# A helical minibinder against a BolA-family protein, mutation by mutation

The starting design is a 78-residue minibinder that rests its second helix, and part of its third, against a transcriptional regulator of the BolA protein family.

Target: MNASEIKRMIETGLPESEVAVHSEDGHHFEALVVYEGFRGKSLLERHRMVYEALGDSFKSTLHALAIRTQLPGEG

Starting design: MSKELVKRILEEILEVFREKHPDAYRRASKLYEEYKEGDEKITEEEYEDLLEYFEEILKKMPGGEELLRRVREKVENQ

Here is the predicted structure of the unmutated complex.
Amino acid sequence: MNASEIKRMIETGLPESEVAVHSEDGHHFEALVVYEGFRGKSLLERHRMVYEALGDSFKSTLHALAIRTQLPGEG
Amino acid sequence: MSKELVKRILEEILEVFREKHPDAYRRASKLYEEYKEGDEKITEEEYEDLLEYFEEILKKMPGGEELLRRVREKVENQ
């Protein structure tokens, strides 16, 4: 699994989101997910939405991914 | 429960994660930092929802229900 794959999976599950994925070591990843669909969602709900977008095939790698969520324009 | 009491419990649970489940700590600490960054906008109910989430994670760990009981006792006796 690499940053490009994580980005693509999140974008696929959250259509029209803007996703940036970074890793300094190639093993632990940080994702910034900007998505209008987060409007009205708590931070906890937003995190759940992102992890669900990654699907079951990436569940074993979720421990290596930390997420930050934003609405468009908050950044 | 007050935001301050909930935050104290959350922080104690995070310490348990740090010691016993580093991957849970990594994810949970990042989420908690987002809550703290927006603290003025985060309601008591939202902090209580986060606490319920951390407690669910802790309860799935070996001995987690007992650890949770100890955390709550520690904080409530302060």
């Amino acid at each position: 699994m690499n940053a490009s794959e994580i980005k693509r999976m999140i974008e696929t599950g959250l259509p029209e989101s803007e996703v940036a994925v970074h890793s300094e070591d190639g093993h632990h990843f940080e994702a910034l997910v900007v998505y209008e669909g987060f409007r009205g969602k708590s931070l906890l709900e937003r995190h759940r939405m992102v992890y669900e977008a990654l699907g079951d095939s990436f569940k074993s790698t979720l421990h290596a991914l930390a997420i930050r969520t934003q609405l468009p324009g908050e950044g | 429960m007050s935001k301050e009491l909930v935050k104290r419990i959350l922080e104690e649970i995070l310490e348990v994660f740090r010691e016993k489940h580093p991957d849970a700590y990594r994810r949970a600490s990042k989420l908690y930092e987002e809550y703290k960054e927006g603290d003025e906008k985060i309601t008591e109910e939202e902090y209580e929802d986060l606490l319920e989430y951390f407690e669910e994670i802790l309860k799935k760990m070996p001995g987690g229900e007992e650890l949770l009981r100890r955390v709550r006792e520690k904080v409530e006796n302060q």

Along binder helix 2, D23, R26 and K30 lie against target H63, H28 and A66, respectively. Binder R27, L31 and Y35 face a helical patch formed by target L43, L44, H47 and Y51, as does binder Y53 from helix 3. Binder E34 and E37 reach R68 on a target strand.

All structures and outcomes here come from computational prediction, and no binding has been measured. Each step makes one mutation in the parent, meaning the best design so far.

## Step 1: Y35F

Y35F, in helix 2, is predicted to bind more weakly than the parent. The tyrosine rests on target L43 and hydrogen-bonds to the backbone of target L44. Phenylalanine keeps the ring but lacks the hydroxyl, and the variant cannot be placed confidently on the target. This suggests that the hydrogen bond helps seat the helix, and Y35 stays.

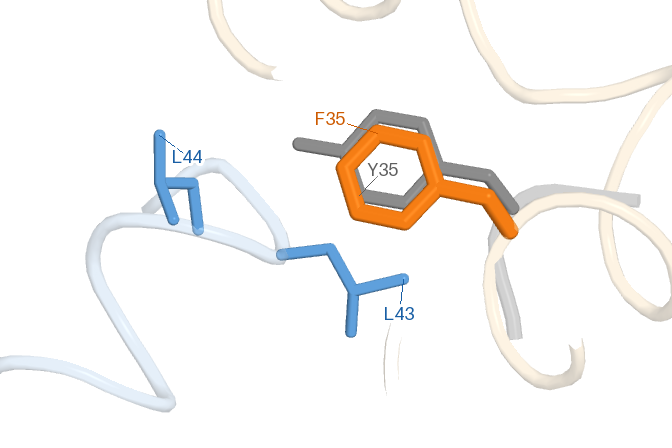
Binder Y35F beside target L43 and L44, with the old side chain in gray, the new one in orange and target residues in blue. Only one of the repeated predictions is pictured each time, with dashes for its possible hydrogen bonds; the text follows the consensus of the predictions, so the two can differ.

## Step 2: E46Y

With E46Y, in helix 3, predicted binding weakens. The glutamate only grazes target S42, and the tyrosine variant has no reliable bound arrangement. So light a contact does not explain the loss. E46 is kept.

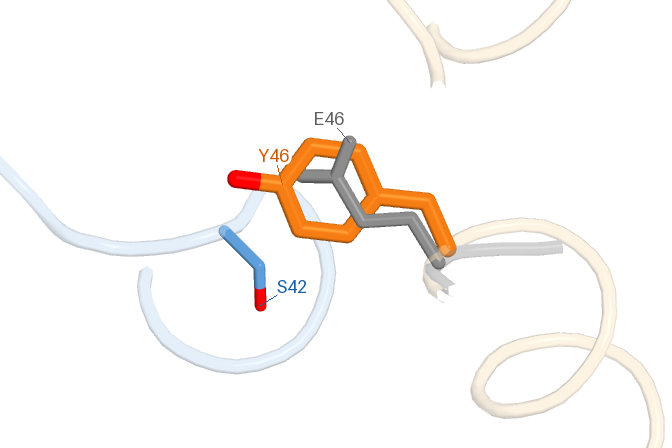
Binder E46Y near target S42, with the variant laid onto the parent's pose.

## Step 3: L50F

The helix 3 mutation L50F is expected to bind more weakly. Leucine just brushes target L44, and with phenylalanine the binder's placement becomes uncertain. A larger, rigid ring may fit poorly at this edge of the interface, so the parent stands.

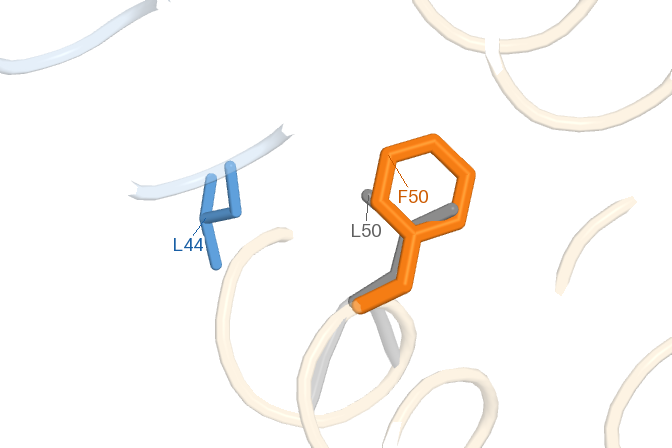
Binder L50F near target L44, superimposed on the parent's pose.

## Step 4: Y53W

Y53W leaves predicted binding about the same. Either ring reaches from helix 3 to lie against target L44. Elsewhere, binder E34 gains a salt bridge with target R68 and loses its hydrogen bond to the backbone of target T69. The larger ring appears tolerated without adding anything, and Y53 remains.

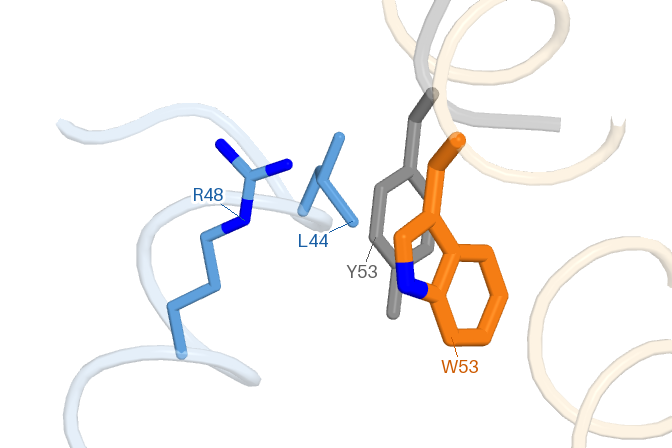
Binder Y53W with target L44 and R48.

## Step 5: E34A

The E34A variant is predicted to bind far more weakly. From helix 2, the glutamate hydrogen-bonds to target H47 and the backbone of target T69 while lying along target R68. Alanine is too short to span these and has no polar tip, and no dependable complex emerges. E34, which is retained, probably helps anchor the binder between the target's helix and strand.

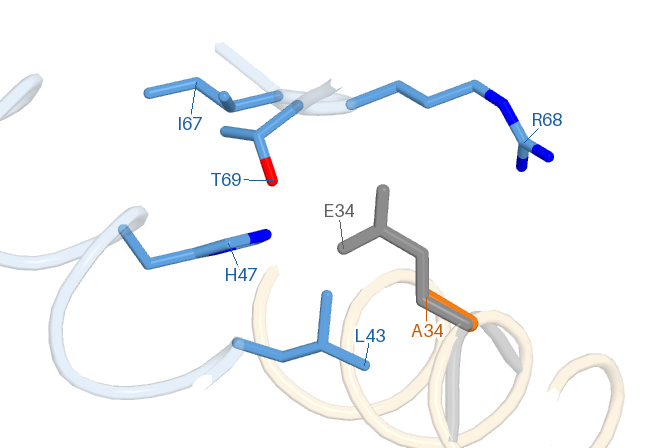
Binder E34A, overlaid on the parent's pose, with target L43, H47, I67, R68 and T69.

## Step 6: R27I

Modelled binding is essentially unchanged by R27I, in helix 2. Arginine leans on target Y51 and hydrogen-bonds to it, whereas isoleucine meets target H63 and L65. Binder E34 also loses its hydrogen bond to target H47. The gains and losses may cancel, and the mutation is not carried forward.

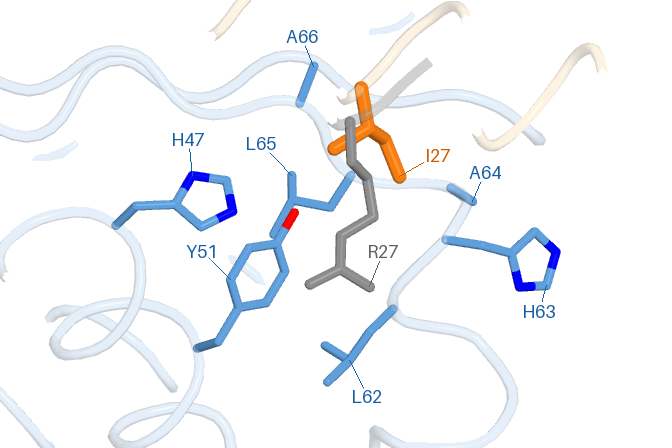
Binder R27I among target H47, Y51 and L62 through A66.

## Step 7: E34Y

E34Y gives a design expected to bind more weakly. In place of the glutamate's contacts with target H47, R68 and T69, there is no well-defined interface. Together with E34A, this suggests that bulk alone cannot replace a flexible side chain with a polar tip. The parent is unchanged.

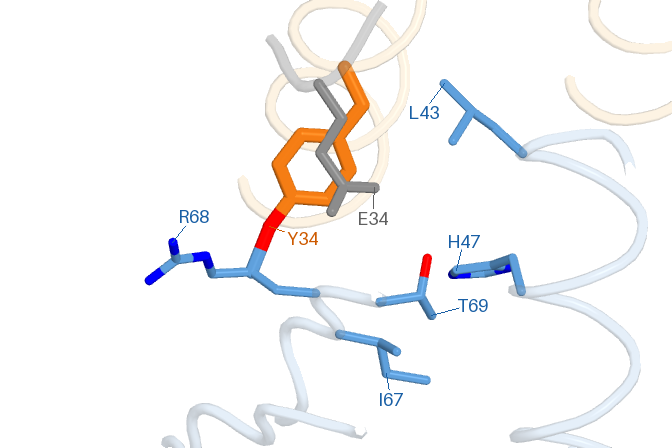
Binder E34Y with target L43, H47, I67, R68 and T69.

## Step 8: R27S

R27S is predicted to bind more tightly and becomes the parent. Serine gives up arginine's hydrogen bond to target Y51 and only skims target Y51, L62, H63 and L65.

The new contacts appear elsewhere. Binder D23 hydrogen-bonds to target H28, and binder Y53 settles against target H47. Binder E34 trades its hydrogen bond with that histidine for a salt bridge with target R68. A small residue at position 27 may let the whole binding face seat better, which is a reason to look beyond the mutated side chain.

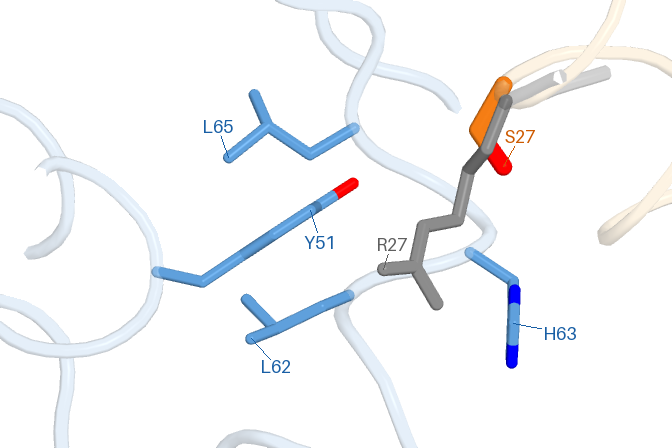
Binder R27S with target Y51, L62, H63 and L65.

## Step 9: R26F

With R26F, the design is predicted to bind far more tightly, and the mutation joins R27S in the parent. Arginine at this helix 2 position contacts only target H28. Phenylalanine keeps that contact and extends over target F29, A64 and A66, while binder S27 gains a hydrogen bond to the backbone of target H63. The target's aromatic ring and small alanines offer a largely nonpolar surface, which probably suits a flat hydrophobic ring much better than a charged group.

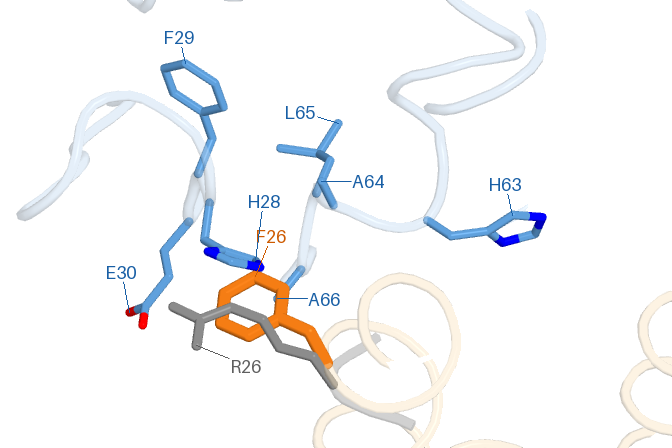
Binder R26F with target H28, F29, E30 and H63 through A66.

## Step 10: G38D

G38D makes no appreciable difference to predicted binding. Neither glycine nor aspartate holds a lasting contact with the target from this part of helix 2, so the added charge apparently has no partner there. G38 stays.

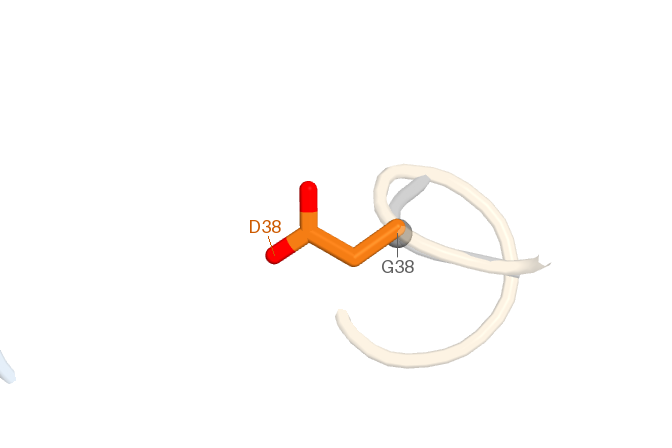
Binder G38D, with no target residue close enough to be drawn.

## Step 11: L50D

Far weaker binding is predicted for L50D. Leucine's contact with target L44 is marginal, yet the aspartate variant finds no convincing position on the target. A charge may be costly beside that nonpolar residue, or it may disturb the packing of the binder's own helices. Considered with L50F, this points to a need for both moderate size and nonpolar character, and L50 is kept.

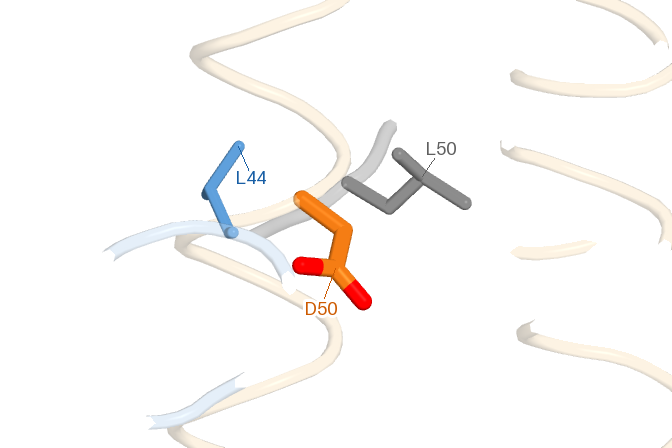
Binder L50D near target L44.

## Step 12: S27T

The S27T variant is expected to bind about as tightly as the parent. Serine touches target H63 and hydrogen-bonds to its backbone. Threonine keeps that bond, adds one to the backbone of target L65, and nestles against target Y51 and L65. However, binder D23 loses its hydrogen bond to target H28, and binder K30 loses a salt bridge with target E30. The local gains seem to be offset by these losses, and S27 remains.

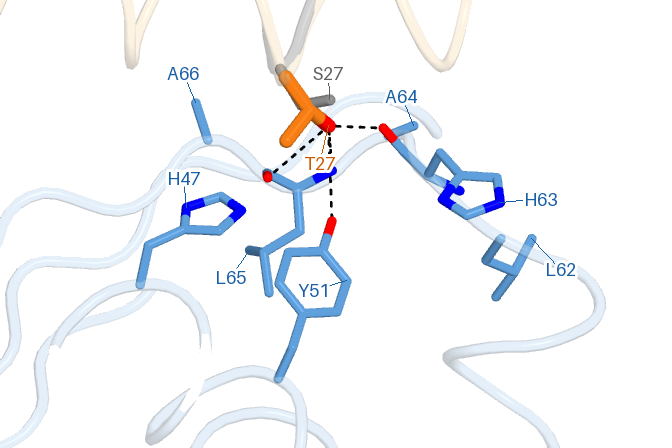
Binder S27T among target H47, Y51 and L62 through A66.

## Step 13: E37Q

Predicted binding holds steady with E37Q, in helix 2. Glutamate forms a salt bridge with target R68, which the neutral glutamine hardly reaches. The bridge seems to contribute little, as is common for charge pairs exposed to water. The parent keeps E37.

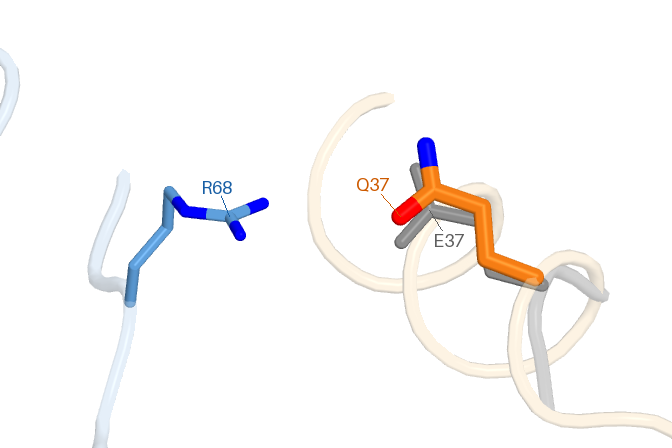
Binder E37Q beside target R68.

## Step 14: I57L

I57L, in helix 3, is modelled to bind much like the parent. Isoleucine sits against target H63, while leucine makes only a glancing contact with target L62. The exact branching of this nonpolar side chain appears to matter little, and I57 stays.

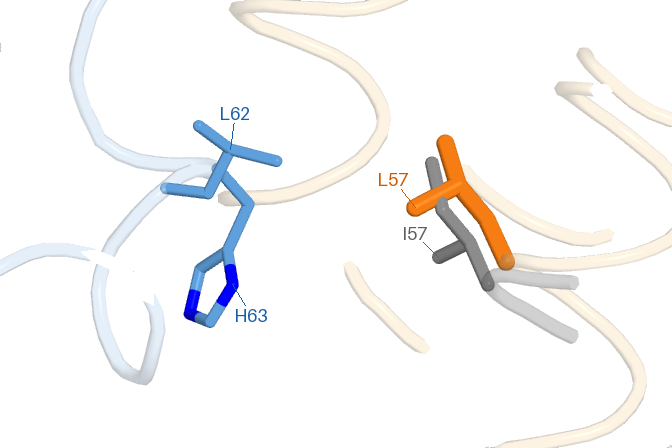
Binder I57L with target L62 and H63.

## Step 15: E34Q

E34Q is predicted to bind more tightly and is carried forward. Glutamine gives up the salt bridge with target R68, still lies along that side chain, and hydrogen-bonds to the backbone of target I67. Binder S27 meanwhile loses its bond to the backbone of target H63 and gains one to target Y51.

Unlike a charged glutamate, glutamine can donate a hydrogen bond as well as accept one. That may suit the target strand's backbone while preserving the reach that alanine lacks.

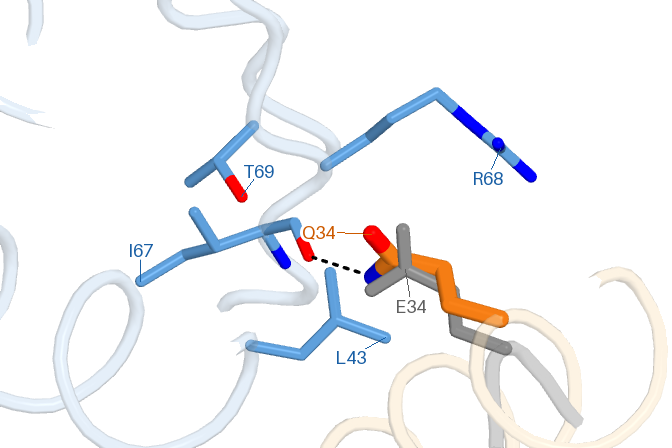
Binder E34Q with target L43, I67, R68 and T69.

## Step 16: Q34Y

After Q34Y, the design is expected to bind more weakly. Tyrosine contacts target L43 and R68 and hydrogen-bonds to the backbone of target T69. The bond to target I67 disappears, as does the one between binder S27 and target Y51. As with E34Y, a rigid ring seems a poorer fit here than a flexible polar chain, even when it makes contacts of its own. Q34 is retained.

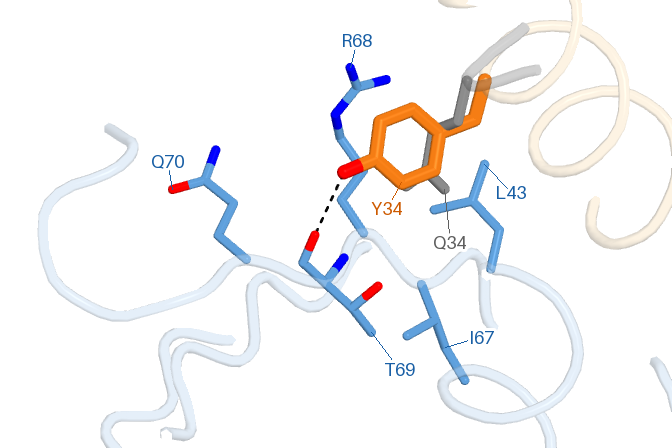
Binder Q34Y with target L43 and I67 through Q70.

## The final design: R26F, S27 and Q34 together

The best design carries R26F, R27S and E34Q. It is predicted to bind far more tightly than the start, and its interface is modelled with confidence.

Final design: MSKELVKRILEEILEVFREKHPDAYFSASKLYEQYKEGDEKITEEEYEDLLEYFEEILKKMPGGEELLRRVREKVENQ

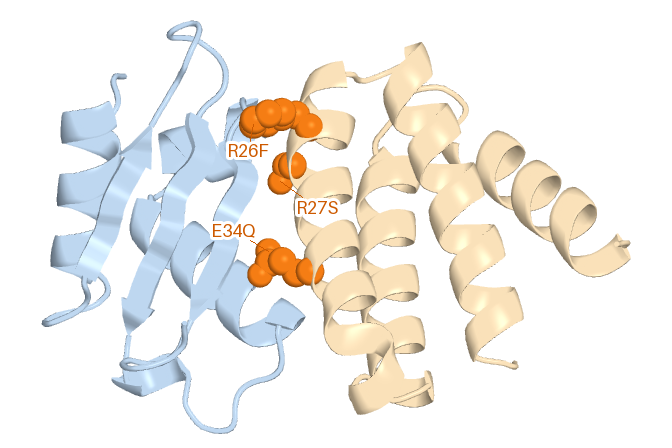
The whole final complex, with the target in pale blue, the binder in pale orange and the side chains changed by R26F, R27S and E34Q as orange spheres.

## What this target wants from a binder

The predictions favor an interface carried mainly by binder helix 2. The largest gain comes from phenylalanine at position 26, which in the final complex covers target H28 through E30 and A64 through A66. Position 27 does best with a small hydroxyl-bearing residue, serine or threonine; the final serine hydrogen-bonds to target Y51 and the backbone of target L65. Position 34 favors a long, flexible polar side chain, with glutamine reaching the backbone of target I67.

On the target's helical patch, the predictions favor keeping binder Y35, hydroxyl included, against target L43 and L44, with leucine nearby at binder position 50. Binder L31 rests on target H47, and binder Y53 meets target L44, H47 and R48, although tryptophan does about as well there in the starting design. Binder D23 adds a hydrogen bond to target H28, and binder K30, E37 and E56 pair with target E30, R68 and R48, respectively. The E37 pair appears dispensable.

The predictions argue against arginine at binder position 26, arginine or isoleucine at 27, alanine or tyrosine at 34, phenylalanine at 35, tyrosine at 46, and phenylalanine or aspartate at 50. Alanine at 34 and aspartate at 50 bring especially large predicted losses.